Target, a flavodoxin from Gammaproteobacteria: MALRIGLFYGSTTCFTEIAAEKIQAQFADGEVELFNIKDVPLQQAEDFDVIIFGLSTWDFGEIQEDWESHWSDIAELELNNKVVALFGMGDQVGYTDWFQDALGMLHDELAANPGTQGCVRIGFWPNQGYDFAASKALTAGDEFFVGLALDEDSQYELSEARIQQWCAQLKEELASV

Starting minibinder: RYELNAGKTREERKKIQRELRVNLEKFREEQRKKYEELGVDLNDPEFEDLLSKLMMKFIKEFLKERGMNFSY

Computed backbone of the complex, before any changes:
Amino acid sequence: MALRIGLFYGSTTCFTEIAAEKIQAQFADGEVELFNIKDVPLQQAEDFDVIIFGLSTWDFGEIQEDWESHWSDIAELELNNKVVALFGMGDQVGYTDWFQDALGMLHDELAANPGTQGCVRIGFWPNQGYDFAASKALTAGDEFFVGLALDEDSQYELSEARIQQWCAQLKEELASV
Amino acid sequence: RYELNAGKTREERKKIQRELRVNLEKFREEQRKKYEELGVDLNDPEFEDLLSKLMMKFIKEFLKERGMNFSY
Repeated sequence: MALRIGLFYGSTTCFTEIAAEKIQAQFADGEVELFNIKDVPLQQAEDFDVIIFGLSTWDFGEIQEDWESHWSDIAELELNNKVVALFGMGDQVGYTDWFQDALGMLHDELAANPGTQGCVRIGFWPNQGYDFAASKALTAGDEFFVGLALDEDSQYELSEARIQQWCAQLKEELASV
Repeated sequence: RYELNAGKTREERKKIQRELRVNLEKFREEQRKKYEELGVDLNDPEFEDLLSKLMMKFIKEFLKERGMNFSY
């Protein structure tokens, strides 16, 4: 079974774009297609079997501007029965009360809409090795983030290993879908 | 710290973010051209790491000059 994997990201300062490229590099050449949502409609995600969404949290739990511009489009997406994984960029030291809030808000939006609530979610990531006060991106009981949580300011040295491990996890989860 | 940003409205912060986006893109392009002219392979992971550090420094300085803390 040949799965089409599309990665759709919004990036203001390029770090989400860089993370997306590093994620793509964990897969075989041509296996993951990258799309910057400033350049493509969000509906293009419907052409894929596996979708990865990436976004950063700004300031006080605010959504990155390209995602904000597309936010009302999420309600019109048809992603049921497709596989969806998420990743986020945040600053757990500088914005400790809002760590990865945009990641959590995207998760909640997908769960709330009829066209996306039936997607198969993978890529939940252990809440281990972080130091923050609050996050909207945690599962009940706070064991997992709803996607990969990256911090290029306070924990940039961990990002490569986190991406490698998360992508290995995704491959295992995809084999079980 | 978020205390620096708390002195600004969301609209003011968005204006600064849009300015940052434009200036950082220009900075990134200027650095890539500079190192390419010096003979550096732009696909070398060591260059990619260096560029990321330069961009992070640029972002922090840009925001600090405008009374904001680092943000993505």

All structures and binding effects here are computed estimates, and only experiments could confirm them.

## Mutant 1: positions 21 and 71

What does R21->K + S71->N do to the starting binder, the first incumbent?

Prediction: Binding is weaker, and the incumbent stays. In binder helix 2, R21 lies against target T12 and forms salt bridges with E65 and D66; lysine keeps only the D66 bridge. In the binder's tail, N71 adds hydrogen bonds to target D59 and Y95. Losing arginine's broad charged group may outweigh that gain, but the effects cannot be separated.

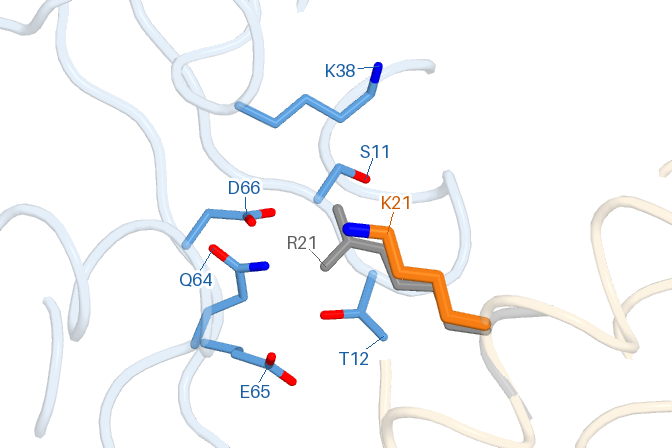
R21->K near target T12, E65 and D66, with the old side chain gray, the new one orange and target residues blue. Only one of the repeated predictions is pictured each time, with dashes for its possible hydrogen bonds; the description keeps to bonds found in a majority of the models.

## Mutant 2: position 5

How does N5->K fare in binder helix 1?

Prediction: The mutant is less likely to bind, by the model, and is dropped. N5 hydrogen-bonds to target D59 and Y95 and rests against F60, whereas lysine finds no lasting contact. A long, charged side chain seems ill suited to this aromatic patch, even with an acid nearby.

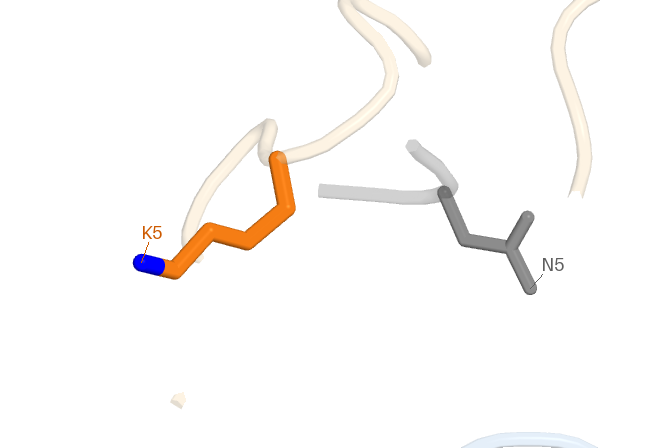
N5->K, with the old binder laid onto the new pose and no target residue close enough to draw.

## Mutant 3: positions 5 and 69

What follows from N5->S + N69->D?

Prediction: The pair is computed to be favorable, and this mutant becomes the incumbent. Serine stays against target F60 but gives up the hydrogen bonds to D59 and Y95, so those appear dispensable. Binder loop residue 69 only grazes target Y95, before and after. The contacts do not explain the gain, and neither edit can be credited alone.

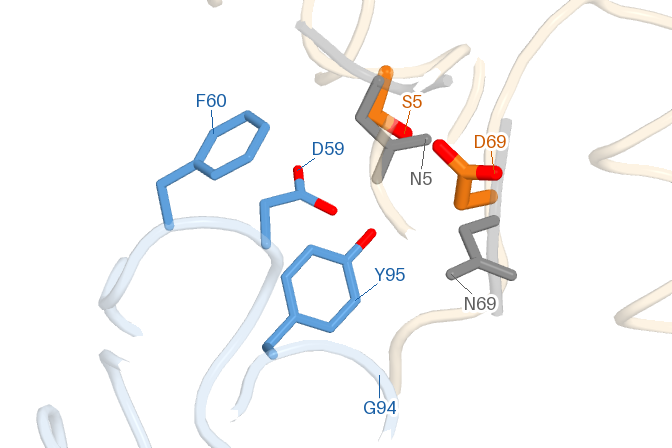
N5->S + N69->D with target D59, F60, G94 and Y95.

## Mutant 4: positions 13 and 60

What happens with R13->I + K60->I?

Prediction: Binding is far weaker, and both edits are discarded. In the incumbent, R13 of helix 2 lies along target D59 and F60 and forms salt bridges with D59 and E62, while K60 of helix 3 pairs with target D153. The mutant cannot be placed reliably on the target. Removing positive charges from opposite an acidic surface is a plausible cause, though each edit's share is unknown.

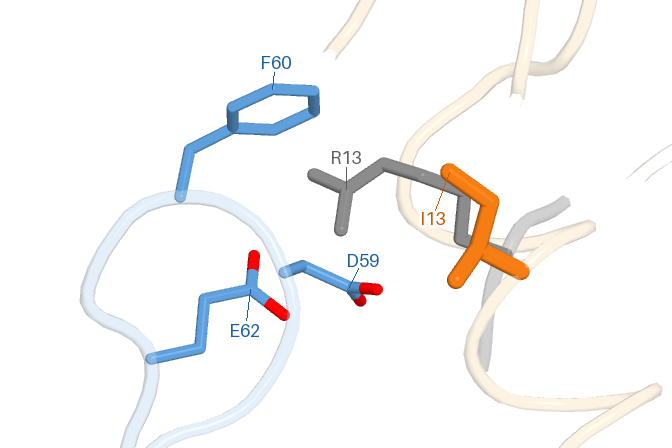
R13->I with target D59, F60 and E62.

## Mutant 5: position 17

What is the effect of Q17->F in binder helix 2?

Prediction: The edit is computed to be strongly unfavorable and is not kept. Q17 sits against target W58 and hydrogen-bonds to D59. Phenylalanine touches both but cannot make that bond, and the binder's tail loses hydrogen bonds to target Y95 and G90. The site probably needs a polar tip for D59 more than a ring for W58.

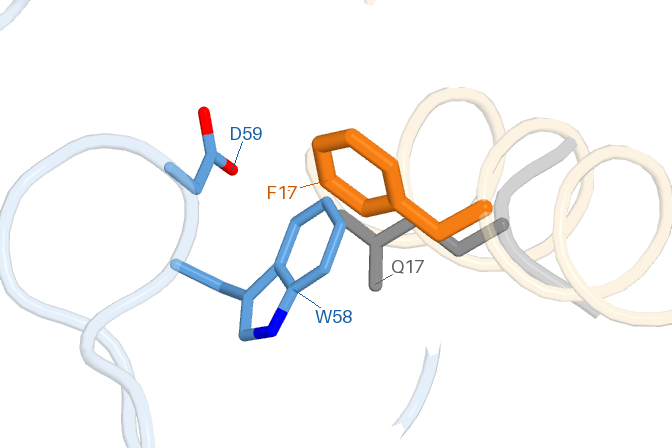
Q17->F with target W58 and D59.

## Mutant 6: position 6

How does the binder respond to A6->Q in helix 1?

Prediction: It is much less likely to bind, by the model, so alanine stays. Either side chain only brushes target F60, which leaves the result without a direct explanation. Nearby, binder Y2 loses contact with target Y95, and binder R13 with F60. The larger residue may unsettle its neighbors.

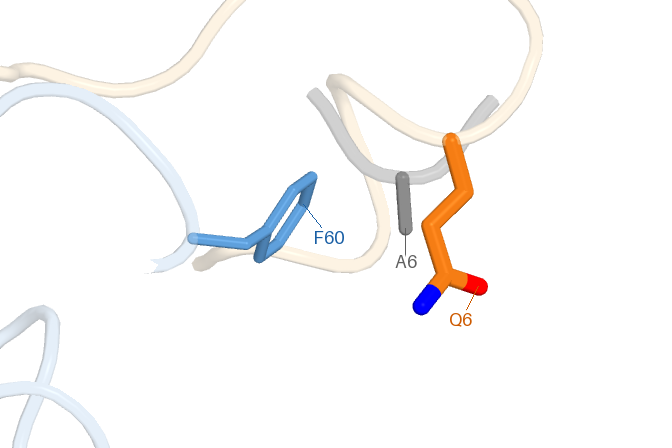
A6->Q with target F60.

## Mutant 7: position 71

What does S71->R do in the binder's tail?

Prediction: Binding is much weaker, and the incumbent stands. S71 nestles against target W58 and Y95 and hydrogen-bonds to the backbone of D59. Arginine gives all this up and merely skims target D91, G94 and D153, while binder F70 loses its backbone hydrogen bond to Y95. The niche is probably too tight for arginine, however acidic the surroundings.

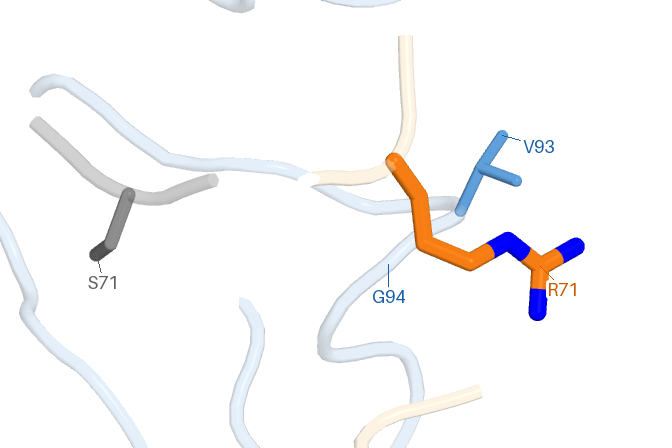
S71->R with target V93 and G94, the old binder laid onto the new pose.

## Mutant 8: position 21

What comes of R21->T in binder helix 2?

Prediction: This edit is computed to be highly unfavorable and is set aside. R21 hydrogen-bonds to the backbone of target S11, lies against T12 and forms salt bridges with E65 and D66. Short, neutral threonine manages only a hydrogen bond to the T12 backbone. Together with the lysine in mutant 1, this suggests that both charge and reach matter here.

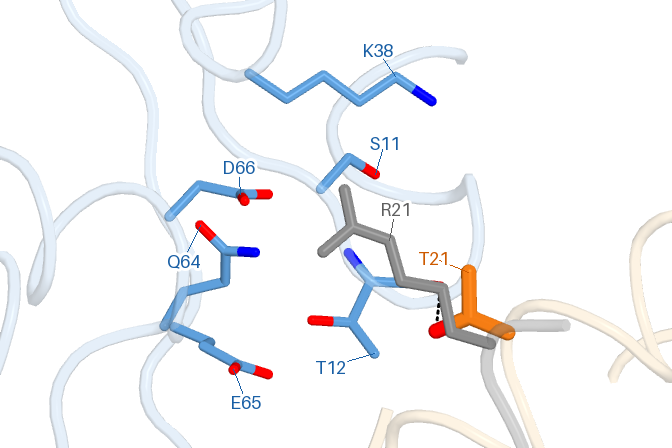
R21->T with target S11, T12, K38, Q64, E65 and D66.

## Mutant 9: position 1

How does R1->S fare at the binder's N terminus?

Prediction: Binding is stronger, and the edit is carried into a new incumbent. R1 leans on target V93 and G94 without forming a salt bridge; serine just grazes G94. Reduced contact does not itself explain a gain. Perhaps a long, flexible side chain costs more to hold in place here than it returns.

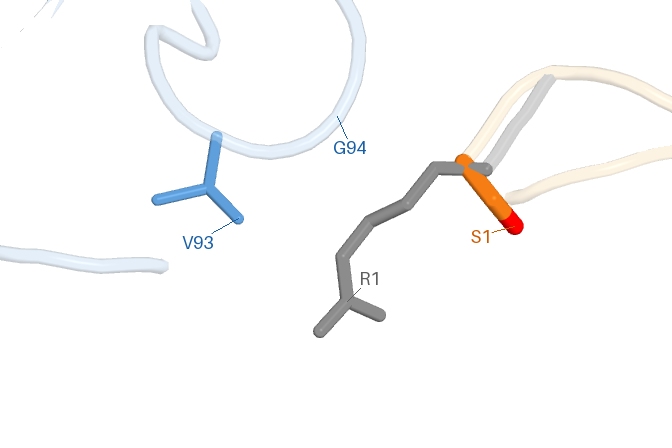
R1->S with target V93 and G94.

## Mutant 10: position 55

What happens with M55->I in binder helix 3?

Prediction: The model makes this mutant less likely to bind, so methionine remains. M55 rests against target C14, whereas isoleucine meets F15 instead, and binder L20 loses touch with target T13. Despite some new contacts elsewhere, flexible methionine may follow this surface better than a shorter, branched side chain.

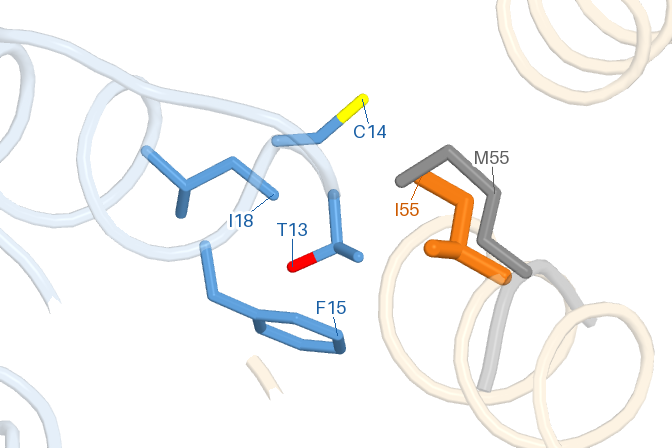
M55->I with target T13, C14, F15 and I18.

## Mutant 11: position 24

What is the effect of L24->I in binder helix 2?

Prediction: The edit is computed to be favorable and joins the incumbent. Leucine and isoleucine both sit against target T13, so the contacts offer no clear reason. The two have the same size and nonpolar character, and isoleucine's branching may simply fit the threonine more closely.

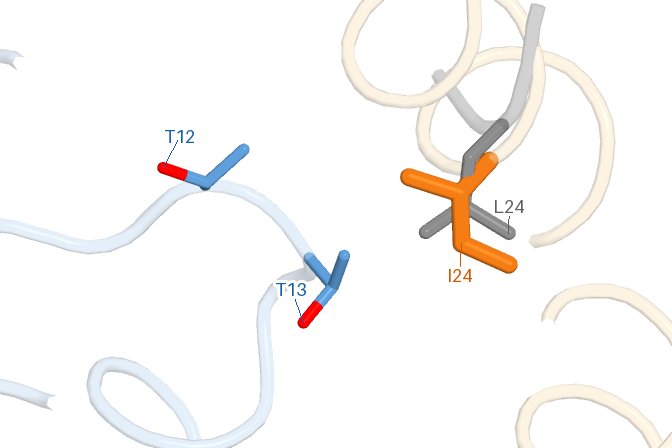
L24->I with target T12 and T13.

## Mutant 12: positions 28 and 71

What follows from R28->W + S71->Q?

Prediction: Binding is weaker, and neither edit is retained. R28, in binder helix 2, lies across target C14 and I18 and forms salt bridges with E17 and E21. Tryptophan makes no stable contact, and binder E48 now sits near the like charge of target E21. Q71 keeps most of serine's contacts but loses the hydrogen bond to the target D59 backbone. Either edit could be responsible.

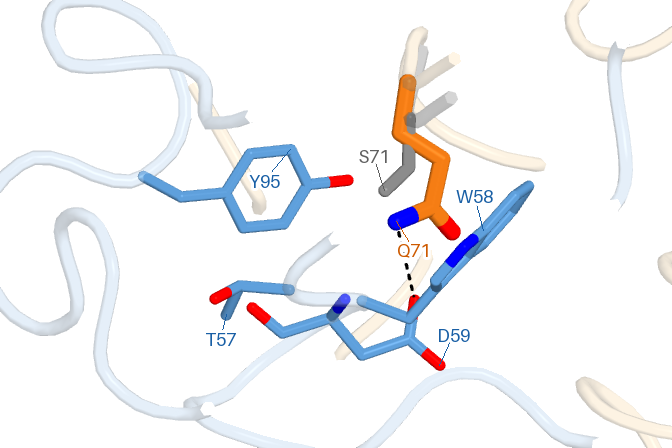
S71->Q with target T57, W58, D59 and Y95.

## Mutant 13: position 59

How does I59->F fare in binder helix 3?

Prediction: By the model, the mutant is far less likely to bind, and isoleucine stays. I59 fits against target T13 and F15. Phenylalanine keeps both and also reaches W58, but other contacts disappear: binder R28 with target C14, M55 with F15, and S5 with F60. The ring probably overfills the space and shifts the surrounding helices.

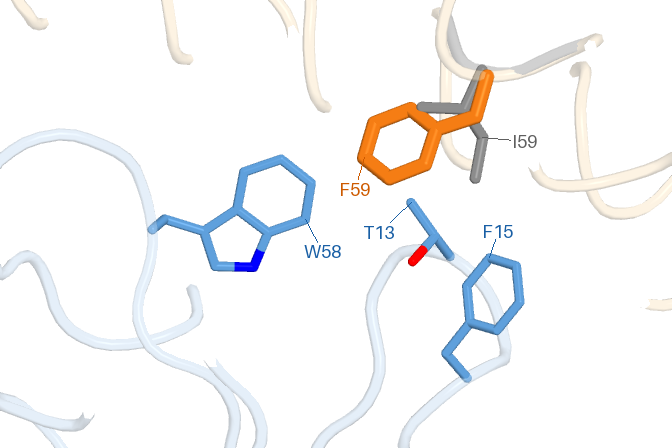
I59->F with target T13, F15 and W58.

## Mutant 14: position 72

What does Y72->R do at the binder's C terminus?

Prediction: The edit is computed to be unfavorable, leaving the incumbent unchanged. Y72 settles among target F15, M89, G90 and E152 and hydrogen-bonds to the backbones of G90 and E152. Arginine gains a salt bridge with target D153 but loses M89 and G90. This partly nonpolar pocket seems to prefer a ring with a polar tip to an added charge.

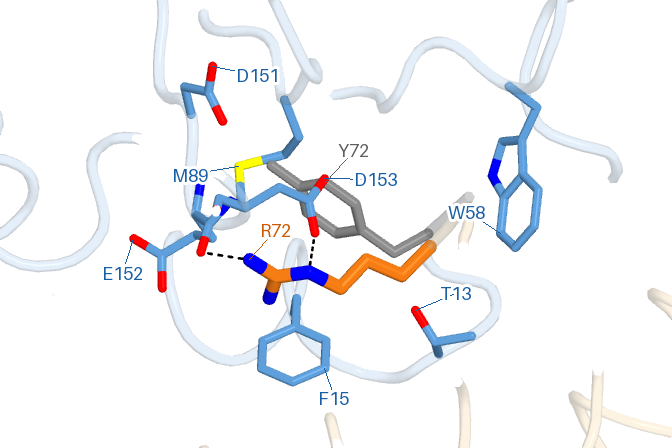
Y72->R with target T13, F15, W58, M89, D151, E152 and D153.

## Mutant 15: position 24

What comes of I24->F in binder helix 2?

Prediction: Binding is weaker, so isoleucine is kept. Phenylalanine preserves the contact with target T13 and adds C14, while the backbone of binder Y72 trades its hydrogen bond to T13 for bonds to target S56 and W58. These shifts give no obvious cause, but the three residues seen here suggest that a compact aliphatic shape fits best.

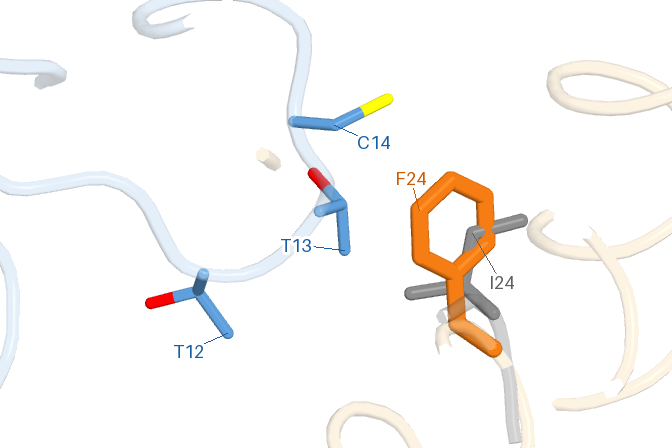
I24->F with target T12, T13 and C14.

## Mutant 16: position 13

What happens with R13->Q in binder helix 2?

Prediction: The mutant is much less likely to bind, by the model, and is rejected. R13 links target D59 and E62 through salt bridges and lies against F60; with neutral glutamine, no dependable binding arrangement emerges. Losing this arginine is thus enough by itself, which could also account for mutant 4. Polarity apparently cannot replace its charge and length.

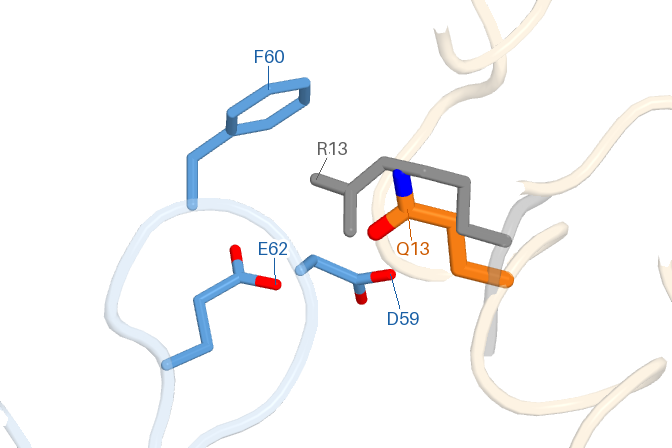
R13->Q with target D59, F60 and E62.

## What this target wants

The best design overall is mutant 11, which carries R1->S + N5->S + L24->I + N69->D. Its predicted binding is far stronger than that of the starting binder, and its interface is modelled with confidence.

Final binder: SYELSAGKTREERKKIQRELRVNIEKFREEQRKKYEELGVDLNDPEFEDLLSKLMMKFIKEFLKERGMDFSY

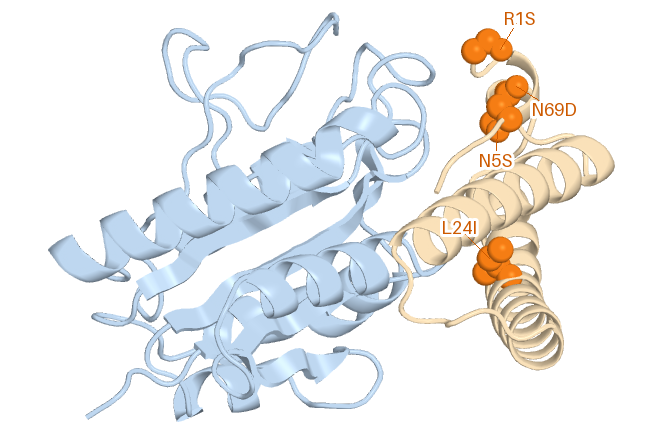
The final complex, with the target pale blue, the binder pale orange and side chains that differ from the start as orange spheres.

The predictions favor long, positive side chains where they can reach the target's acids, above all binder R13 at target D59 and E62, and binder R21 at E65 and D66. Binder R28 and K60 also form salt bridges, though neither was edited alone. Binder Q17 supplies a hydrogen bond to target D59 that a nonpolar ring cannot.

Around target T13, C14 and F15, the model prefers non-aromatic hydrophobic residues: binder I24, M55 and I59. In the tail, it favors small, polar S71 beside target W58 and Y95, and aromatic Y72 in the pocket by F15 and M89. Near the binder's N terminus, small residues do best at positions 1, 5 and 6.

The predictions argue against neutralizing binder R13 or R21, placing phenylalanine at 17, 24 or 59, and adding positive charge at 5, 71 or 72 merely because the target is acidic. Fit appears to matter more than added contact.